# Antibody replacements against a phage head-tail joining protein

The target is a phage head-tail joining protein, or possibly one domain of it: MLTINAPIFDIDGSEIIDDPDQSGLSQFGRRNSRVATLDGGASVNDFGYSDADRTLDIEWRPASRGQADNVARMVKAYSRLIVSCREGCFLGAPDQFTPGENTVHLRIFVERRLDQ

The starting antibody Fv, numbered sequentially along each chain, is: VH: EVQLQESGPSLVKPSQTLSLTCSVTGDTEFFAIYSWIRKFPGNKLEYMGYIILPIYTDYHPSLKSRISITRDTSKNQYYLQLNSVTTEDTATYYCARANKPYWGQGTSVTVSS VL: DIVLTQSPATLSVTPGDSVSLSCRASQSVLDLLHWYQQKSHESPRLLIKYKTTLESGIPSRFSGSGSGTDFTLSINSVETEDFGMYFCQQSRSENVTFGGGTKLEIK

Structure prediction before any mutation:
């Protein structure tokens, strides 16, 4: 489970993205969203040592068009977003939000880790 | 349902530290933003600051030198400390969940000798 | 800080009247403007989020409109339960701010 969050008070400032299915799904373009830098082998240790200047690449199938629209809204409204997942809690700058045919992709440049 | 309850002293002397607790029940969300807001006599509302899990905080610039917002995850409690209070800090203090608004009932605090 | 100026400070009406409450921002807040109601001895209650979106459970006689810096909360046919304080709140800035409030009272 991963959340994308506004950095300040925002009434709809949180979207929940379910974790990828553990049944052996391939990366990219499958049924469920993936966080390639968080799920694809990145460990808490990799982020815990030097999370500044790291990139989070978040790809998922939105639960609804409304979810994708709300993430797009937050990307436009804020220079910083917060990503919370089991590996940690990260503050970063959104760089790219790319809707695809079945999935969306969000790239965040990590500035610092918040769960230390 | 999510419920928030403020608790703490109703009377604090000038120059002391105001300490308040927000107790949260029924919040099952993985991520939450909790904030403190106060309402002065005359009905002016002021946003004081917030805490984002696990320990990220941000404060209103006018309070930054004397405010601290902290949490105890095991008790599901959130805390406000406001140092060096004056009579101008007399207000009703609310804790609130920001990312889907639930407000506590508020607690009235008077700063007086 | 983004200053929100609400007018009028007090609005006296008879039940059944339709009213409009104004909120003006010192700089653009886009659509990140929200409206709250607070009755005596109660916590604030969210009415309208993002300028126009009615919160679940709020009667349809409430509506919001405006753009950028000028916002309006409208109540069509005020009911006795609607009397109280109304606040606007912006969330564009990292320093969230509230308006000074409009008191809606019975004439």
């Amino acid at each position: 489970m991963l959340t994308i969050n506004a950095p300040i008070f925002d009434i709809d400032g949180s979207e929940i993205i379910d974790d990828p299915d553990q049944s052996g799904l391939s990366q990219f373009g499958r049924r469920n969203s993936r966080v390639a830098t968080l799920d694809g082998g990145a460990s808490v240790n990799d982020f815990g040592y030097s999370d500044a200047d790291r990139t989070l690449d978040i790809e998922w199938r939105p639960a609804s068009r409304g979810q994708a629209d709300n993430v797009a809204r937050m990307v436009k409204a804020y220079s910083r977003l917060i990503v919370s997942c089991r590996e940690g809690c990260f503050l970063g700058a959104p760089d790219q939000f790319t809707p695809g045919e079945n999935t969306v992709h969000l790239r965040i440049f990590v500035e610092r880790r918040l769960d230390q | 349902e999510v419920q928030l309850q403020e608790s703490g002293p109703s009377l604090v002397k000038p120059s002391q530290t105001l300490s308040l607790t927000c107790s949260v029940t029924g919040d099952t969300e993985f991520f939450a933003i909790y904030s403190w807001i106060r309402k002065f006599p005359g009905n002016k509302l002021e946003y004081m600051g917030y805490i984002i899990l696990p320990i990220y905080t941000d404060y209103h610039p006018s309070l930054k030198s004397r405010i601290s917002i902290t949490r105890d995850t095991s008790k599901n409690q959130y805390y406000l400390q406001l140092n060096s209070v004056t009579t101008e800090d007399t207000a009703t203090y609310y804790c609130a969940r920001a990312n889907k608004p639930y407000w506590g009932q508020g607690t009235s605090v008077t700063v007086s000798s | 800080d983004i200053v929100l100026t609400q007018s009028p400070a007090t609005l006296s009406v008879t039940p059944g009247d339709s009213v409009s409450l104004s909120c003006r921002a010192s700089q653009s807040v886009l659509d990140l403007l929200h409206w709250y109601q607070q009755k005596s001895h109660e916590s604030p209650r969210l009415l309208i989020k993002y300028k126009t979106t009615l919160e679940s459970g709020i009667p349809s006689r409430f509506s919001g409109s405006g753009s950028g810096t000028d916002f309006t909360l409208s109540i069509n046919s005020v009911e006795t339960e609607d009397f109280g304080m109304y606040f606007c709140q912006q969330s564009r800035s990292e320093n969230v701010t509230f308006g000074g409030g409009t008191k809606l009272e019975i004439k």

All structures and outcomes here are computed from predicted complexes, not measured in an assay.

1. Changing heavy Pro101 to Leu, light Tyr50 to Arg and light Arg92 to Tyr leaves predicted affinity about the same. In CDR-L2, Tyr50 hydrogen-bonds to target Asp10, Arg73 and the Asp12 backbone. Arginine trades these bonds for a salt bridge with Asp12, but brings its positive charge close to Arg73, so gains and costs may cancel. Heavy Leu101 reaches target Phe9, while light position 92 stays peripheral. The starting sequence remains the working design.

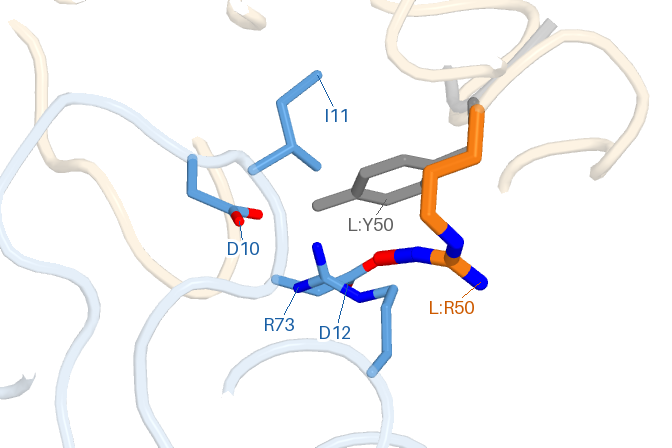
Light Tyr50 (old side chain, gray) to Arg (new, orange), with target Asp10, Ile11, Asp12 and Arg73 in blue. Throughout, dashed lines are the polar contacts of just the one model drawn; a bond that most other predictions lack is treated as absent in the text.

2. With heavy Tyr50 to Arg, heavy Tyr56 to Trp and light His34 to Tyr, predicted binding is essentially unchanged. In CDR-H2, Arg50 keeps the tyrosine's hydrogen bond to the target Pro7 backbone and adds bonds to the Ala6 and Ile8 backbone. Trp56 spreads from target Leu114 onto Ile82 and Cys89, and light Tyr34 still meets Ile11. The extra contacts bring no clear benefit, and none of the replacements is kept.

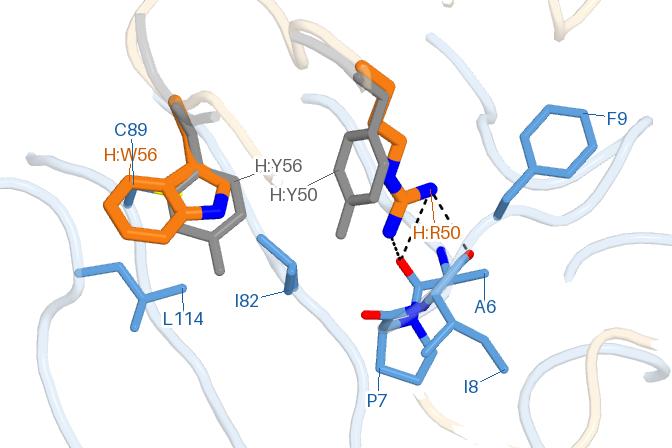
Heavy Tyr50 to Arg and Tyr56 to Trp near target Ala6 to Phe9, Ile82, Cys89 and Leu114, with the old binder superimposed on the new pose.

3. Heavy Glu29 to Ile, Phe30 to Asp and Ile52 to Val together make little difference to predicted affinity. In CDR-H1, Ile29 finds no steady partner, and position 30 exchanges packing against target Met1 and Thr3 for a backbone hydrogen bond to Ser84. The shorter Val52 loses Pro7 and only grazes Ile82. New contacts elsewhere may compensate. The variant is set aside.

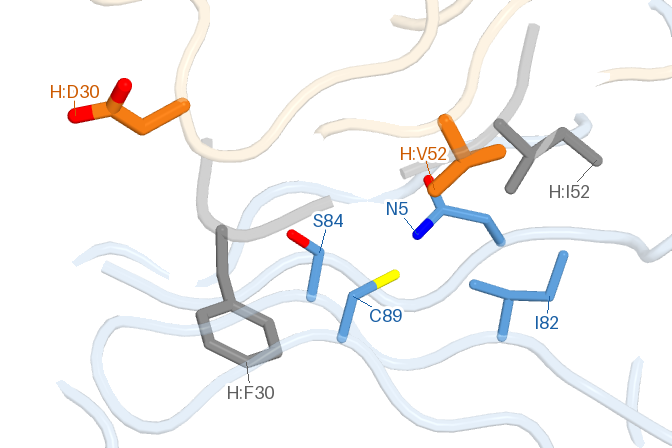
Heavy Phe30 to Asp and Ile52 to Val near target Asn5, Ile82, Ser84 and Cys89, with the old binder superimposed on the new pose.

4. Light Ser93 to Phe is predicted neither to strengthen nor to weaken binding. Both side chains at this CDR-L3 position merely brush target Ile8, so the ring apparently finds little surface to bury. Serine stays.

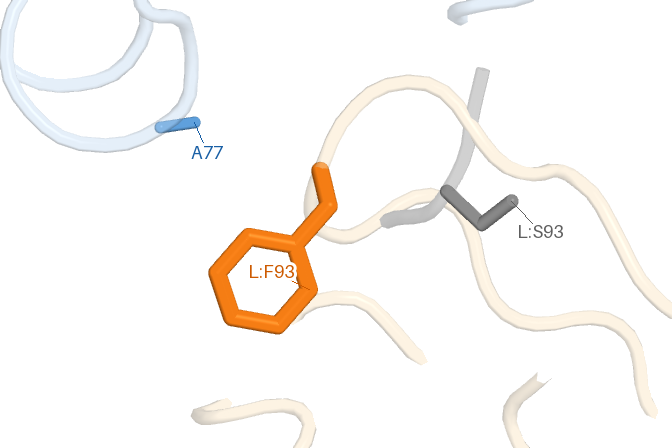
Light Ser93 to Phe, shown with target Ala77.

5. Heavy Phe30 to Leu leaves predicted affinity level. Leucine retains the nonpolar contact with target Met1 but gives up Thr3. Together with variant 3, this suggests that the ring contributes little here. The working design is unchanged.

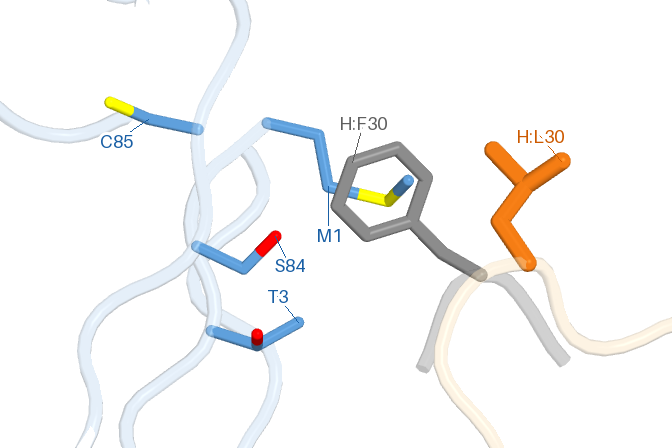
Heavy Phe30 to Leu beside target Met1, Thr3, Ser84 and Cys85.

6. Predicted binding holds steady with heavy Glu29 to Thr and light Ser91 to Thr. Heavy position 29 swaps one marginal contact, target Ile16, for another, Met1. Light Thr91, with its added methyl group, rests against Phe9, but light Tyr50 and Glu94 lose their packing against target Arg73 and Ile8, respectively. Neither replacement is retained.

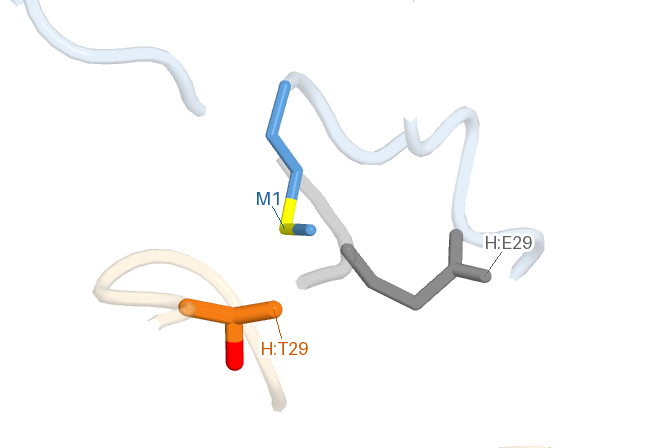
Heavy Glu29 to Thr near target Met1, with the old binder superimposed on the new pose.

7. Combining heavy Phe31 to Trp, heavy Ile52 to Val and light His34 to Phe is predicted to destabilize the complex. The original residues lie against target Thr3 and Asn5, Pro7 and Ile82, and Ile11, respectively. The variant cannot be placed reliably, so its contacts offer no explanation. Val52 was tolerated in variant 3, which casts suspicion on the bulkier Trp31 or the loss of histidine's polar ring, without proving either. All are discarded.

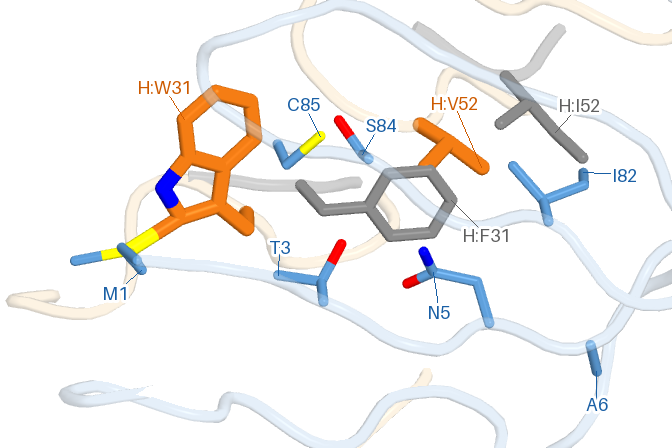
Heavy Phe31 to Trp and Ile52 to Val, with target residues including Thr3, Asn5, Ile82 and Ser84.

8. Heavy Tyr56 to Glu with light Ser93 to Lys produces no appreciable change in predicted affinity. Glu56 exchanges nonpolar contact with target Leu114 for a salt bridge to Arg112, perhaps an even trade, since charged groups must shed water to pair. Light Lys93 makes no lasting contact. The working design stands.

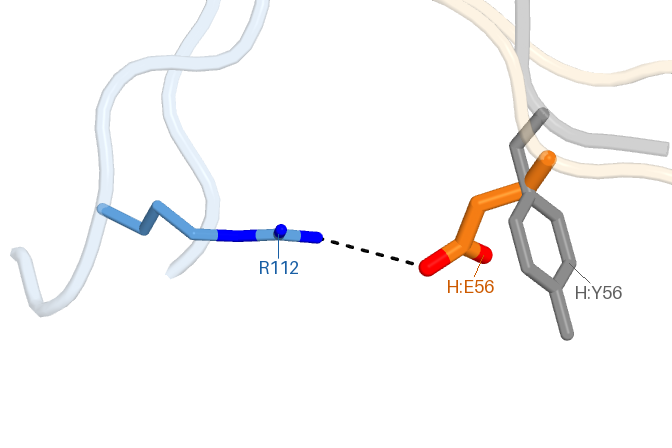
Heavy Tyr56 to Glu with target Arg112, the old binder superimposed on the new pose.

9. When heavy Ala98 to Thr is made alone, predicted affinity increases. Both residues at this CDR-H3 position sit against target Phe9, so the gain involves no new partner. The slightly larger, branched threonine may fit the aromatic ring more snugly or steady its own loop. Thr98 enters the working design.

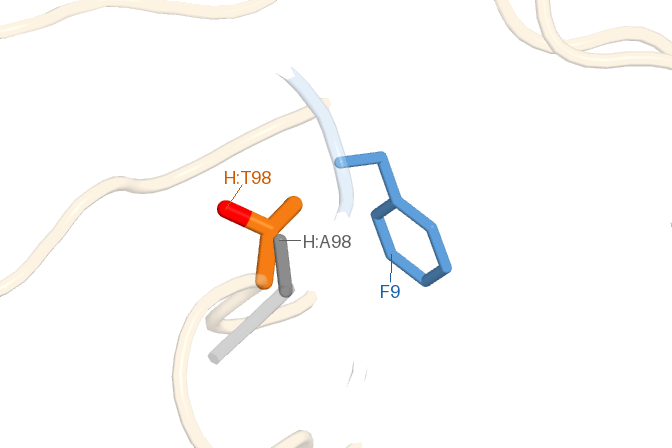
Heavy Ala98 to Thr beside target Phe9.

10. Heavy Ile33 to Ala, light Glu94 to Asp and light Val96 to Gly leave predicted binding comparable to that of the Thr98 design. Heavy 33 and light 94 are marginal before and after, whereas glycine removes most of Val96's contact with target Phe9. The antibody repositions, and heavy Tyr50 now meets Phe9 and hydrogen-bonds to the Ile8 backbone, possibly covering the loss. These replacements are dropped.

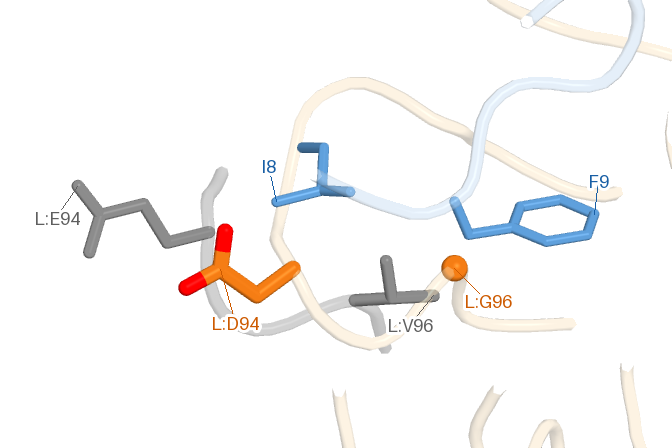
Light Val96 to Gly and Glu94 to Asp near target Ile8 and Phe9.

11. Heavy Leu53 to Tyr and Lys100 to Asn have no clear effect on predicted affinity. In CDR-H3, Lys100 only skims target Asp10 and Ile11, while Asn100 forms a backbone-to-backbone hydrogen bond with Ile11 and bonds to the Ser14 backbone. However, Tyr53 has less contact with target Cys89 than leucine does, and heavy Phe31 slips off Asn5 and Ser84. The pair is not adopted.

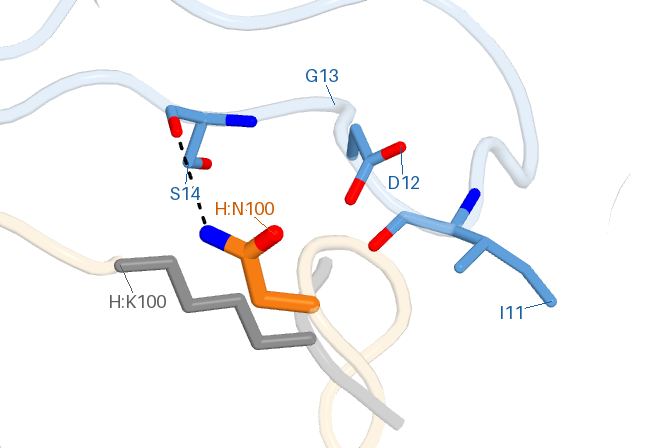
Heavy Lys100 to Asn beside target Ile11, Asp12, Gly13 and Ser14.

12. With heavy Ile55 to Met and light Tyr50 to Asp, predicted binding is weaker, and no dependable arrangement emerges. Ile55 sits at the fringe, near target Leu114 and Gln116, whereas light Tyr50 bonds to Asp10, Asp12 and Arg73. Aspartate removes the ring and may repel the target aspartates, which would fit the tolerance of arginine in variant 1. Met55 cannot be ruled out as a cause, and both are rejected.

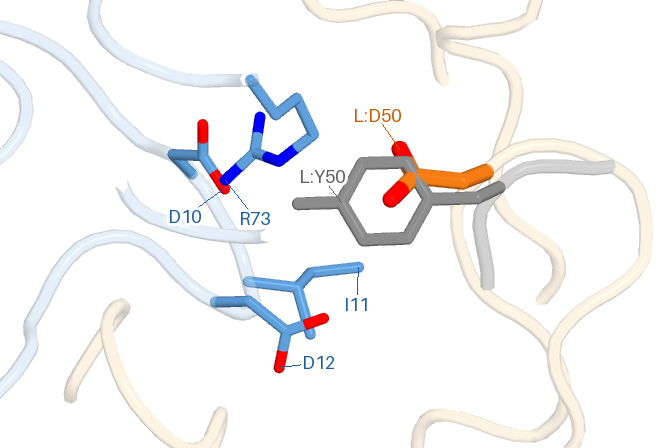
Light Tyr50 to Asp near target Asp10, Ile11, Asp12 and Arg73, with the variant superimposed on the earlier design's pose.

13. Heavy Phe31 to Tyr lowers predicted affinity. In the working design, Phe31 nestles among target Thr3, Asn5, Ile82, Ser84 and Cys89. The variant's placement is too uncertain to inspect, but the added hydroxyl may crowd this site or be buried without a partner. Crowding would also fit variant 7, with its tryptophan. Phenylalanine stays.

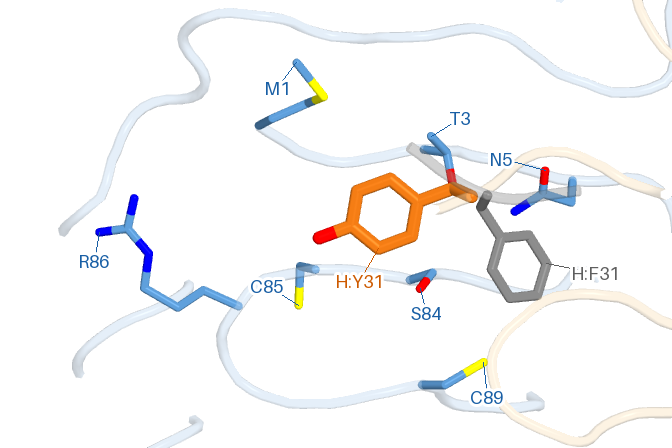
Heavy Phe31 to Tyr among target residues including Thr3, Asn5, Ser84 and Cys89.

14. Heavy Leu53 to Tyr with Pro54 to Ile is predicted to strengthen binding. Tyr53 keeps leucine's contact with target Cys89 and extends to Leu114 and Asp115, and Ile54 reaches Asp115 where proline had no steady partner. The antibody resettles: heavy Phe30 gains backbone hydrogen bonds to target Thr3 and Ser84, while heavy Tyr50 loses its bond to Pro7. Tyr53 brought no net gain in variant 11, so removing proline may let CDR-H2 present the ring better, although neither replacement is tested alone. Both join the working design.

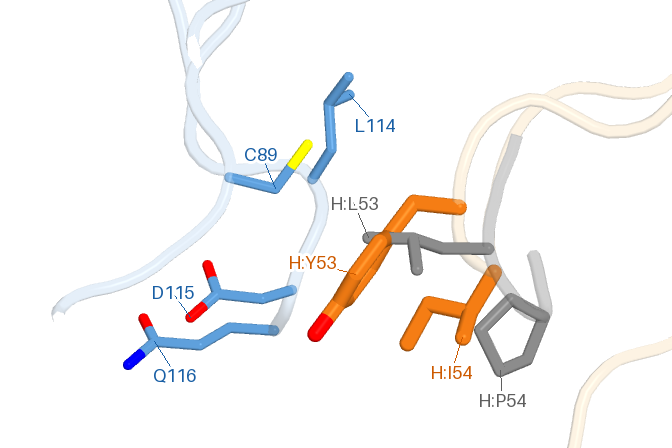
Heavy Leu53 to Tyr and Pro54 to Ile near target Cys89, Leu114, Asp115 and Gln116.

15. With heavy Ile33 to Pro, heavy Ile52 to Tyr and light Leu32 to Tyr, predicted affinity is higher. Tyr52 preserves contact with target Ile82, adds Asn5 and hydrogen-bonds to Thr3 and Ser84, suiting strands that mix polar and nonpolar side chains. In CDR-L1, Tyr32 lies against the target's helical Arg73, where leucine had no steady contact. Pro33 remains peripheral. The complex rearranges, bringing heavy framework residues Ile37 and Tyr47 against target Phe9 and Ile8, respectively, as heavy Phe30 leaves Met1. No single replacement can be credited, and all are carried forward.

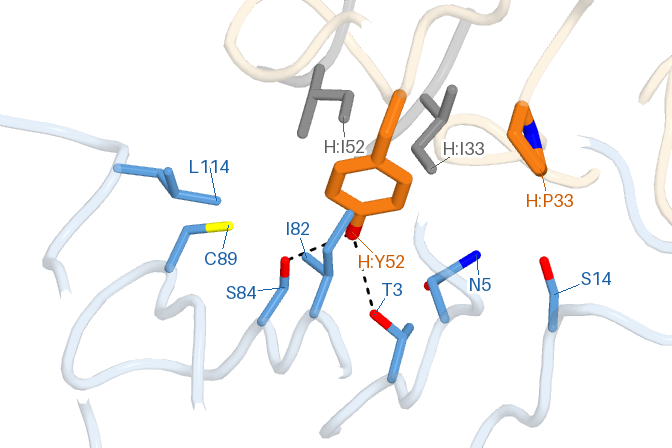
Heavy Ile52 to Tyr and Ile33 to Pro, with target residues including Thr3, Asn5, Ser14, Ile82 and Ser84.

Variant 15 is the best design overall, carrying heavy Pro33, Tyr52, Tyr53, Ile54 and Thr98, and light Tyr32. Its predicted binding is far stronger than that of the start, though its interface is modelled with only moderate confidence. Its sequence is: VH: EVQLQESGPSLVKPSQTLSLTCSVTGDTEFFAPYSWIRKFPGNKLEYMGYIYYIIYTDYHPSLKSRISITRDTSKNQYYLQLNSVTTEDTATYYCARTNKPYWGQGTSVTVSS VL: DIVLTQSPATLSVTPGDSVSLSCRASQSVLDYLHWYQQKSHESPRLLIKYKTTLESGIPSRFSGSGSGTDFTLSINSVETEDFGMYFCQQSRSENVTFGGGTKLEIK

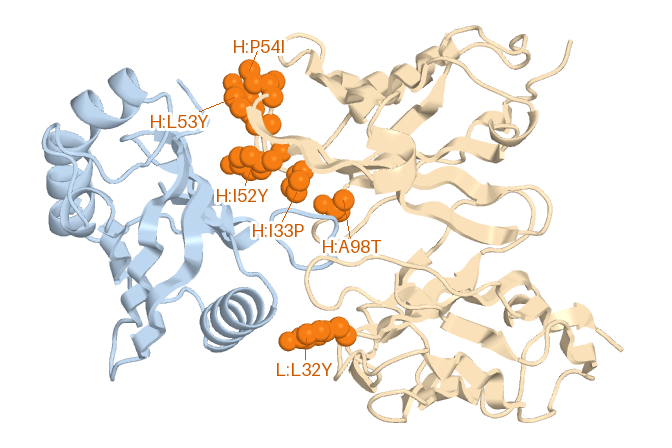
The final complex, with the target pale blue, the binder pale orange and side chains that differ from the start as orange spheres.

The predictions favor a binder that encloses the target loop from Pro7 to Ser14. Target Ile8 and Phe9 call for aromatic and compact, largely nonpolar side chains, supplied by heavy Ile37, Tyr47, Tyr50 and Thr98 and light Val96. Of these, Thr98 is the only replacement shown to help on its own. Target Ile11 rests against heavy Pro101 and light His34 and Leu46, while heavy Tyr50, Tyr56, Asn99 and Lys100 hydrogen-bond to the backbone in and beside this loop.

Around that center, the predictions favor a positive partner for target Asp12, light Lys49, and tyrosines that can combine packing with hydrogen bonding: light Tyr32 and Tyr50 at Arg73, and heavy Tyr52 at Thr3, Ile82 and Ser84. Heavy Ile55 and Tyr56 cover the nonpolar patch around target Cys89, Leu91 and Leu114.

The predictions argue against enlarging heavy Phe31, at least in the earlier arrangements where it lies against the target's strands, and less certainly against a negative charge at light 50. Replacements at heavy 29 and 30 or light 92 and 93 show little promise, and an added salt bridge or hydrogen bond does not reliably raise predicted affinity when other contacts are given up for it.